# Reading a minibinder's interface with a leucine-rich repeat protein

A tyrosine stands at the end of a target strand, between a run of nonpolar residues and a loop bearing aspartates. It belongs to a disease resistance R13L4/SHOC-2-like LRR domain-containing protein from a marine sediment metagenome.

Target sequence: MVSVIKKINELIIYCDDINEIPKSIDILTNLETLIISGETLHSIPPSIGNLTSLKALSLRGNKLTNLPESIGRLSSLKVLSLRKNKLVSLPESIGKLDSLERLDLAYNPLNELVETIRNMISLKEIVLDKKQTNEKKNKQIIDFLRKKGVKIIRI

Starting minibinder, 87 residues: MSKFEKLKERLKKNPNSIFIRLEGQEDAYFPIPPRSGQSWYILRFLIAAEAGDEEEMLEIINSPELDEEARESLRSLYEFLSRSEYQ

Here is the predicted structure of the unmutated complex.
């Protein structure tokens, strides 16, 4: 058996021992859902941006400190959960996620939301923690999102 | 409700699980409970399977660094993927 038999559509991993995602993850060209929850992931490869069929990405509960700029190439992405990571900033390209409906950033040490979040034309909900919503630097962008009709879920 | 929410409830009871859905199949759930330290090999195996790279798949299954429980999981996954060929 040497040919591709089936195309993996959803991959959900609940484990405590994945330290990296292989660069070859982009071989999974039909992947629509990728969930890796496991407390050990420190980075994701730029090739993640080649998963153009991806509709849901959750890296909740890991140790990510940043995201590659290629995240903005996920043109089909509707749900992005980065809850409970170590993100100190978001790449400017996150604003290119034109299909994104739900963004969860709660429990990250983000001092400041990146301004390009204003550009997310499909955004319906953003999940933030109380520290993020109380940050003075975020007042204008949160007020903007509220006026645009985005639901601010504060936890 | 989504099958995703039901899967999350099941996985809370069985940590260290992998769920795979194949395109065009409604019930292609295959829980593969990896052991700590071994899930990276399973992820590599899934990528190799999608690529049709049987040499890499066999190399991973026969890796001396893979414990027997994780090797059994990969054998089960290999059998599942092989059966899906005949759908």
């Amino acid at each position: 058996m040497v040919s591709v038999i089936k195309k993996i559509n959803e991959l959900i991993i609940y484990c405590d021992d994945i330290n990296e995602i292989p660069k070859s993850i982009d071989i999974l060209t039909n992947l629509e859902t990728l969930i890796i929850s496991g407390e050990t992931l420190h980075s994701i490869p730029p090739s993640i941006g080649n998963l153009t069929s991806l509709k849901a990405l959750s890296l909740r509960g890991n140790k990510l400190t940043n995201l590659p700029e290629s995240i903005g190439r996920l043109s089909s992405l509707k749900v992005l959960s980065l809850r409970k990571n170590k993100l100190v900033s978001l790449p400017e390209s996150i604003g290119k996620l034109d299909s994104l409906e739900r963004l969860d950033l709660a429990y990250n040490p983000l001092n400041e939301l990146v301004e390009t979040i204003r550009n997310m034309i499909s955004l319906k909900e953003i999940v933030l923690d109380k520290k993020q919503t109380n940050e003075k630097k975020n007042k204008q962008i949160i007020d903007f999102l509220r006026k645009k009709g985005v639901k601010i879920i504060r936890i | 409700m989504s099958k995703f929410e039901k899967l999350k409830e099941r996985l809370k009871k069985n940590p260290n699980s992998i769920f795979i859905r194949l395109e065009g199949q409604e019930d292609a759930y295959f829980p593969i409970p990896p052991r700590s330290g071994q899930s990276w090999y399973i992820l590599r195996f899934l990528i190799a399977a999608e690529a049709g790279d049987e040499e890499e798949m066999l190399e991973i299954i026969n890796s001396p660094e893979l414990d027997e429980e994780a090797r059994e999981s990969l054998r089960s996954l290999y059998e599942f993927l092989s059966r899906s060929e005949y759908q």

Every structure and binding effect here comes from computation, not experiment. Each variant is compared with the parent sequence, the best design so far. Residues belong to the binder unless marked as the target's.

## L11→Y + L22→E + S39→H

Would swapping the parent sequence for L11→Y + L22→E + S39→H improve our hit? No, a large setback is predicted, with no reliable pose. In the parent, L11 rests on target Y14, L22 on target K6 and I8, and S39 hydrogen-bonds to target D17. Added bulk or charge could upset any of these.

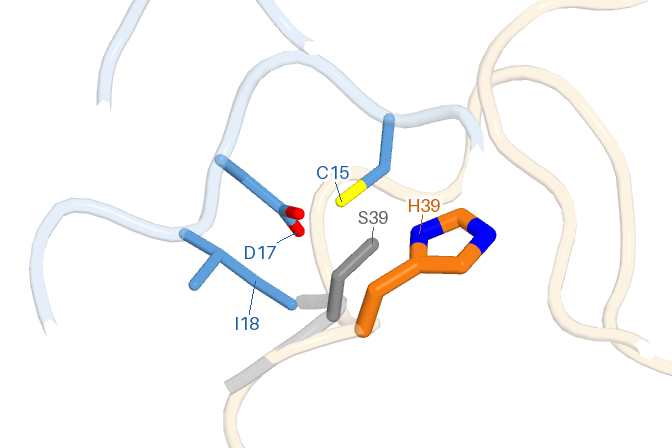
S39→H near target C15, D17 and I18, with the old side chain gray, the new orange and target residues blue. Each close-up shows one of several predicted models, with close polar atoms joined by dashes; the discussion ignores those that don't recur across predictions.

## G37→N + A51→M

With G37→N + A51→M, does the binder become less sticky? Yes, far less in the prediction, and its placement is uncertain. The backbone of loop residue G37 bonds to target D17, and A51 touches target I27. Both spots may lack room for larger side chains.

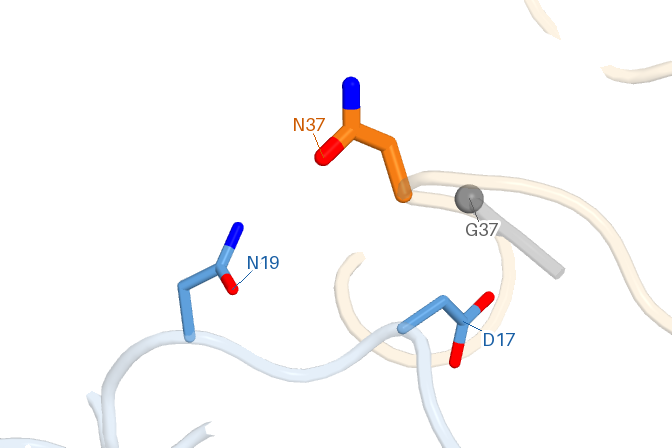
G37→N near target D17 and N19.

## I47→H + E54→K

How would you characterise I47→H + E54→K? Unfavourable: predicted binding suffers, and no dependable pose emerges. On the second helix, I47 fills a largely nonpolar patch of target P22, S24, I25, I27 and L28, probably a poor home for histidine. The other change reverses a charge beside target M1 and V2.

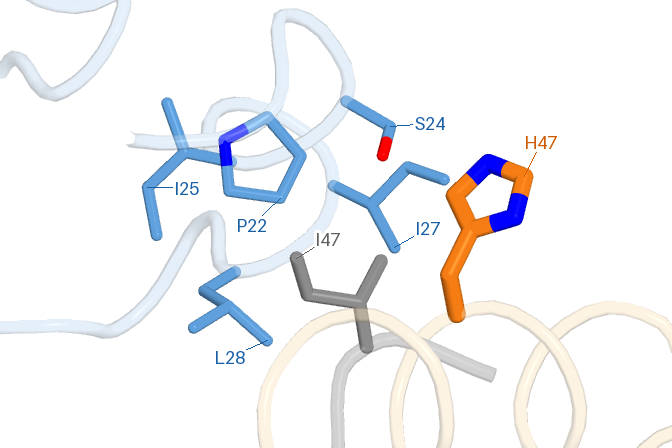
I47→H, overlaid on the earlier pose, near target P22, I25, I27 and L28.

## L22→E + Q25→E

How does L22→E + Q25→E change binding? It sharply erodes predicted binding and leaves the pose unresolved. Q25 only grazes target K6, whereas L22 lies against target K6 and I8. Both variants with glutamate at 22 fare badly, suggesting that this strand position needs a nonpolar side chain.

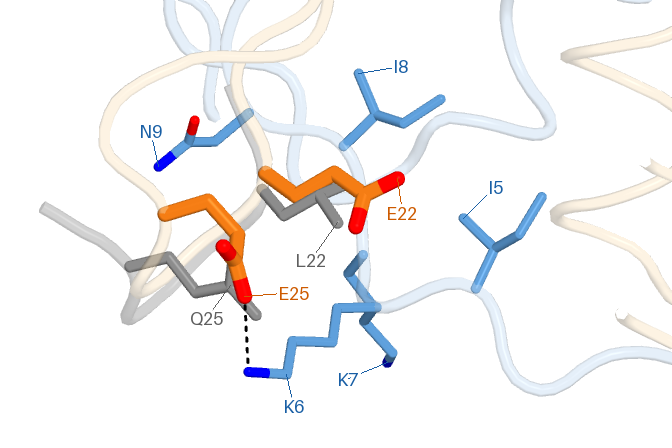
L22→E + Q25→E near target K6, K7 and I8.

## L11→E + R21→K

If L11→E + R21→K goes in, what happens to binding? Predicted binding increases, and this becomes the parent sequence. On the first helix, E11 keeps contact with target Y14 and adds a hydrogen bond to target S37. K21 retains the backbone pairing with target N9 and E10, while the salt bridge to target E10 passes from position 21 to K3. Neither change can be credited alone.

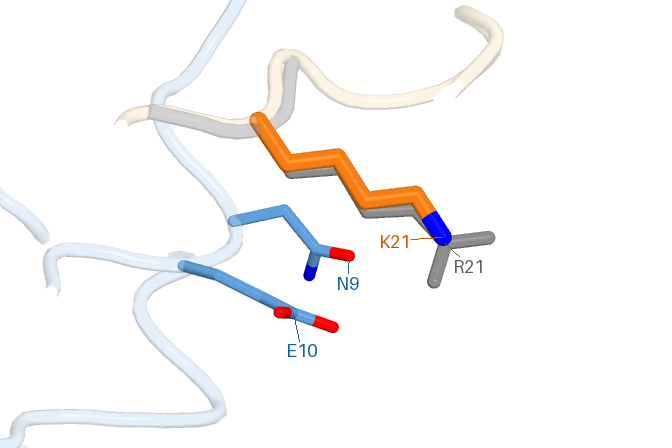
R21→K near target N9 and E10.

## I20→A + S82→T

Would adopting I20→A + S82→T improve our hit? No, the model shows a major setback and no trustworthy pose. I20 merely brushes target E10 and L11, and S82 has no lasting contact, so contacts explain little. Alanine may weaken the binder's pairing strand.

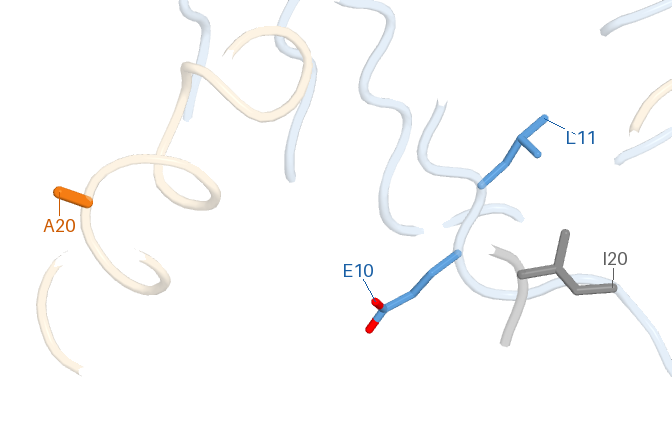
I20→A, overlaid on the earlier pose, near target E10 and L11.

## I20→N + E23→H + A49→Y

Does I20→N + E23→H + A49→Y make the binder less sticky? Yes, it is predicted to be less sticky, in a different pose. Y49 reaches target S24 and I27, but positions 20 and 23 disengage. The loss of E23's bonds to target K7 and N30 may outweigh the new packing.

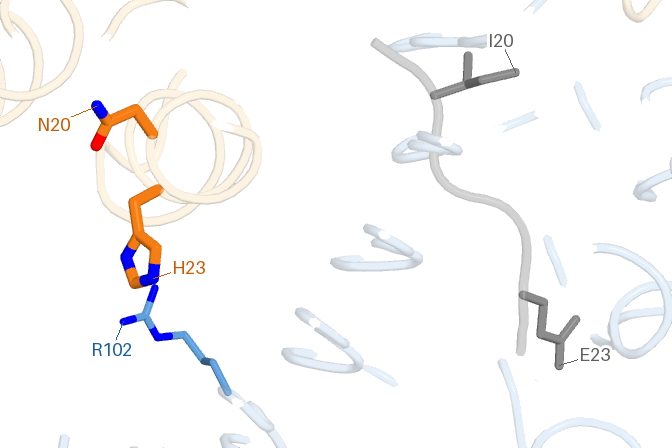
E23→H and I20→N near target R102, with the old binder overlaid on the new pose.

## L7→I + E11→Y + S39→D

What is the effect of L7→I + E11→Y + S39→D? Unfavourable: modelled binding suffers and the pose shifts. I7 meets target I12 instead of I35, and Y11 lacks the bond to target S37. D39 bonds to target S24 instead of D17, plausibly because like charges repel.

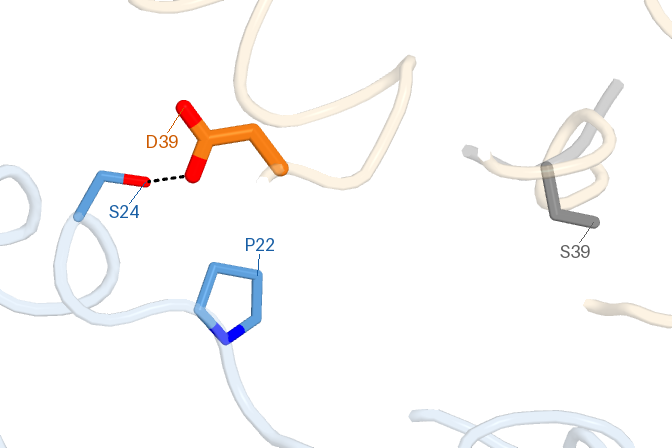
S39→D near target P22 and S24, with the old binder overlaid on the new pose.

## F4→E + E85→D + Y86→N

How does F4→E + E85→D + Y86→N alter binding? It leaves predicted binding about as is, and the parent stays. Position 4 loses target V79, position 85 loses target S3, and position 86 remains uninvolved. These peripheral contacts seem dispensable here.

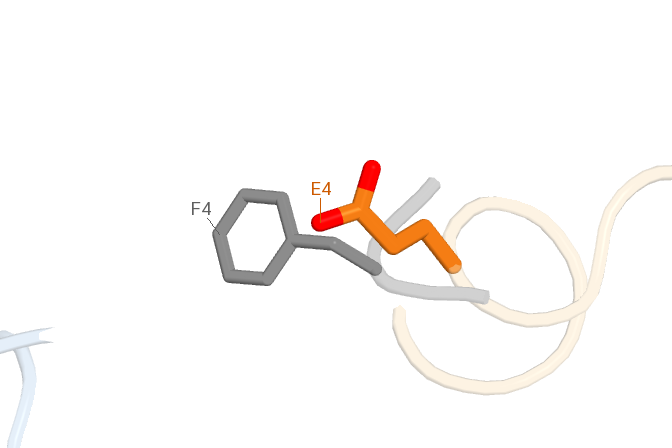
F4→E, with the old binder overlaid on the new pose and no target residue close enough to draw.

## L81→P + E85→D

What happens with L81→P + E85→D? Computed binding increases, giving a new parent sequence. Neither tail residue makes much contact: P81 skims target M1, and D85 lets go of target S3. The benefit may be indirect, as R10 takes over the salt bridge to target E10 and settles on target I12, while Q25 bonds to target K6.

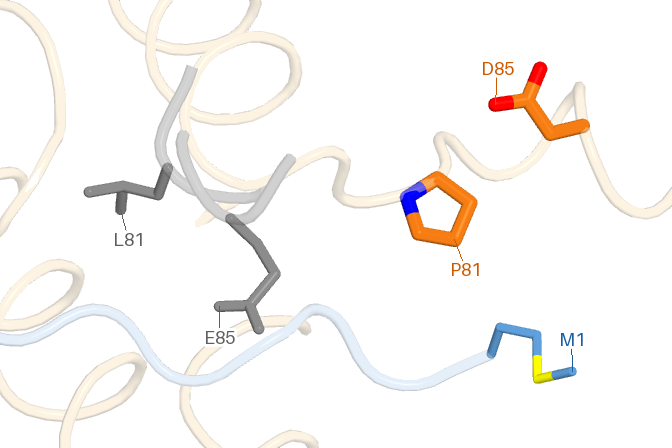
E85→D and L81→P near target M1, with the old binder overlaid on the new pose.

## F4→I + E50→K

Would switching to F4→I + E50→K improve our hit? No, a severe setback is predicted. I4 lacks phenylalanine's contacts with target V79, S81 and R102. K50 still touches target I27 and L28, but loses target K7 and the hydrogen bond to target I8's backbone. Lysine's positive charge probably suits neither partner.

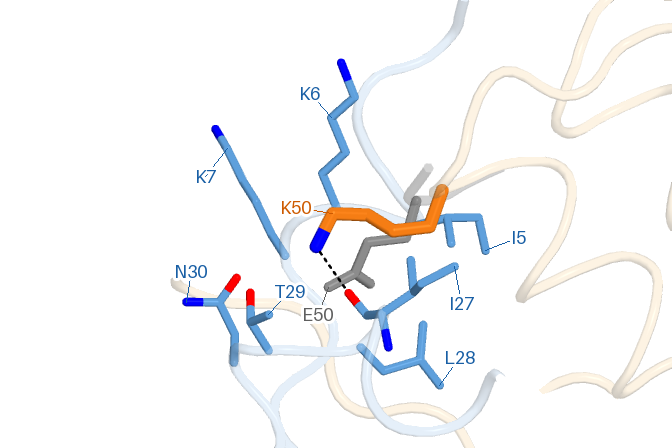
E50→K near target I5, K7, I27 and L28.

## K3→V + F4→Y + F19→K

With K3→V + F4→Y + F19→K, does the binder become less sticky? No, it is modelled as stickier and becomes the parent sequence. V3 trades a hydrogen bond to target T33 for packing against target K55, K78 and V79. Y4 keeps target V79 and R102, adding a hydrogen bond to the arginine. K19 gives up packing on target I12 but preserves their backbone pairing. Together, the changes may seat the first helix better.

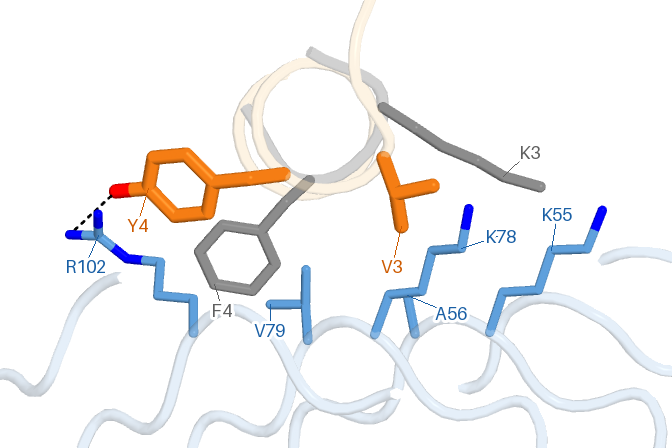
K3→V and F4→Y near target K55, K78, V79 and R102, with the old binder overlaid on the new pose.

## I20→A + A49→V

How would you describe I20→A + A49→V? Strongly unfavourable: predicted binding suffers, without a credible pose. In this parent, I20 rests on target I8, while A49 hardly reaches target I5. Every variant replacing I20 has lost ground, which suggests its branched, nonpolar bulk matters.

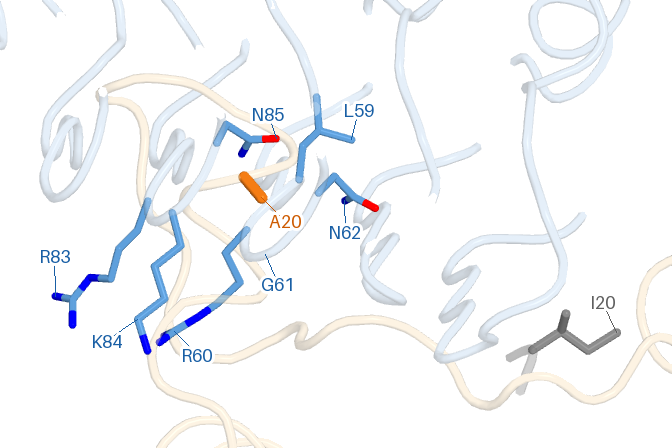
I20→A, overlaid on the earlier pose, near target R60, R83 and K84.

## K21→E + E79→D

What does K21→E + E79→D do to binding? It greatly erodes computed binding, and the binder finds no clear position. K21 lies against target E10, so glutamate would likely bring repulsion into the strand pairing. E79 only brushes target M1 and S3.

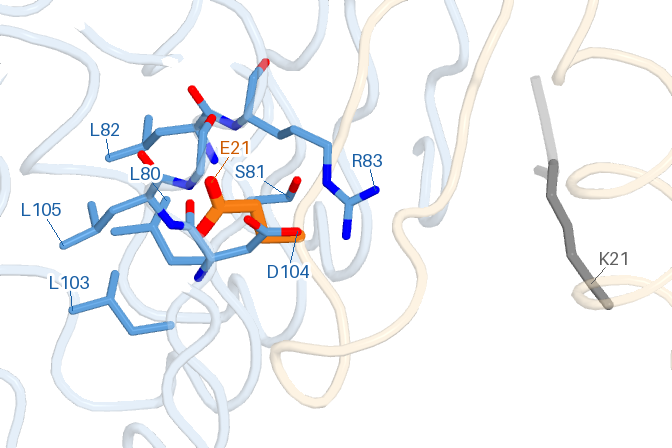
K21→E, overlaid on the earlier pose, near target S81, R83 and D104.

## R10→V + I47→L

If R10→V + I47→L is introduced, what happens? Predicted binding decreases steeply. V10 still touches target I12 and I35 but cannot form the salt bridge to target E10. L47 keeps most of its patch yet misses target I27, so shape may matter as well as greasiness.

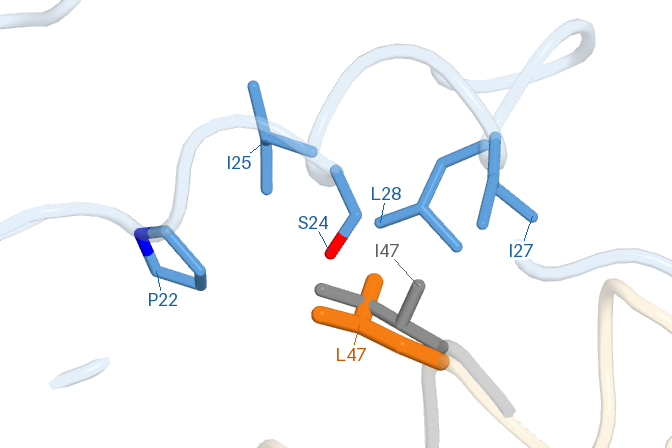
I47→L near target P22, I25, I27 and L28.

## V3→Y + E50→K

Would taking V3→Y + E50→K improve our hit? No, the prediction is a large setback. Y3 keeps target K55 and K78 but loses V79. K50 again forfeits target K7 and the bond to target I8, strengthening the suspicion that this position needs its acid.

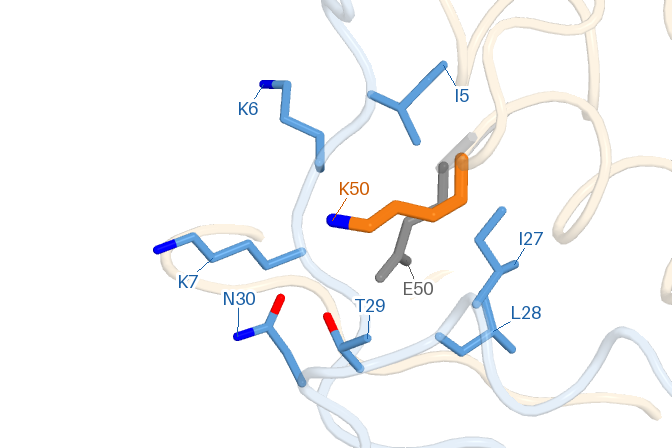
E50→K near target I5, K7, I27 and L28.

## E11→Q + L46→A

Does E11→Q + L46→A leave the binder less sticky? Yes, less sticky in the model. E11 in this parent forms a salt bridge with target R60. Neutral glutamine keeps the hydrogen bond to target S58 but loses that bridge, a plausible cause. Position 46 only grazes target I8 either way.

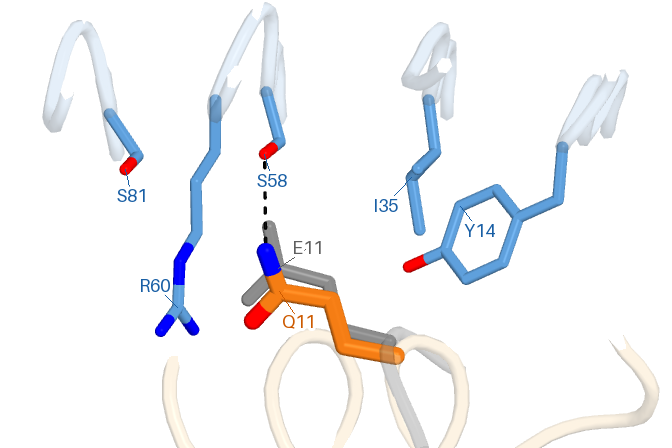
E11→Q near target I35, S58 and R60.

## R10→V + I47→L + S84→K

What effect does R10→V + I47→L + S84→K have? A very unfavourable one: predicted binding suffers. The bridge to target E10 and the contact with target I27 disappear again, and V10 also loses target I12. Position 84 has no stable contact before or after, and lysine there brings no rescue.

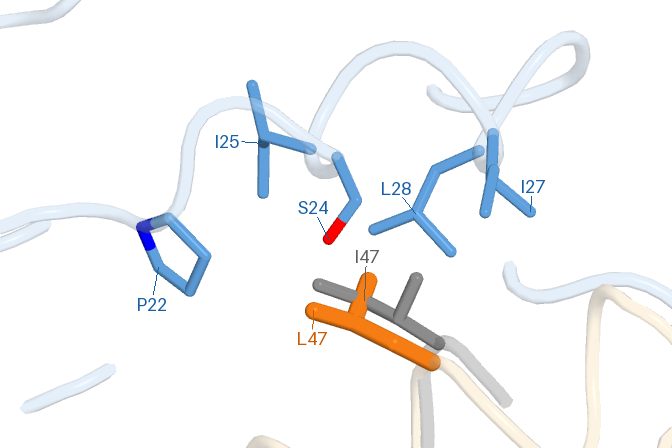
I47→L near target P22, S24, I25, I27 and L28.

## What the target wants

The best design carries K3→V + F4→Y + L11→E + F19→K + R21→K + L81→P + E85→D. It is predicted to bind far better than the start, with a confidently modelled interface.

Final sequence: MSVYEKLKEREKKNPNSIKIKLEGQEDAYFPIPPRSGQSWYILRFLIAAEAGDEEEMLEIINSPELDEEARESLRSLYEFPSRSDYQ

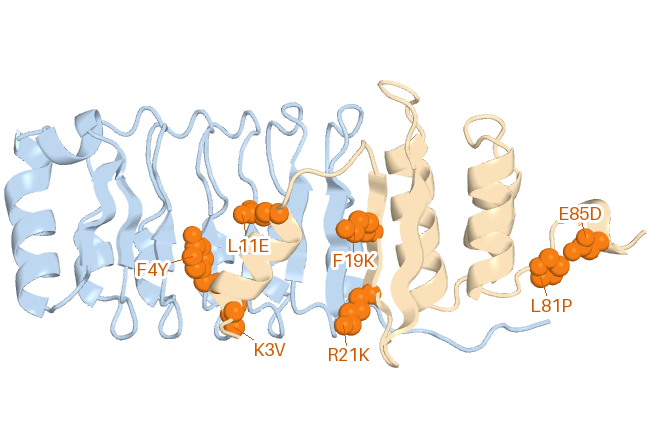
The final complex, with the target pale blue, the binder pale orange and side chains that differ from the start as orange spheres.

The predictions favor a binder whose residues 17–23 pair backbone to backbone with target K7–Y14, with nonpolar I20 and L22 against target I8 and a positive residue at 21 beside target E10. On the first helix, they favor V3, Y4 and L7 around target V79, arginine at 10 for target E10, and glutamate at 11 for target R60. Small G37 and S39 suit target D17, while the second helix offers I47 to the nonpolar patch and E50 to target K7 and I8.

The changes to avoid appear to be acids at 21, 22 or 39, lysine at 50, shrinking I20, replacing I47, and removing the charges at 10 or 11. Since changes always come in groups, each of these preferences remains an inference.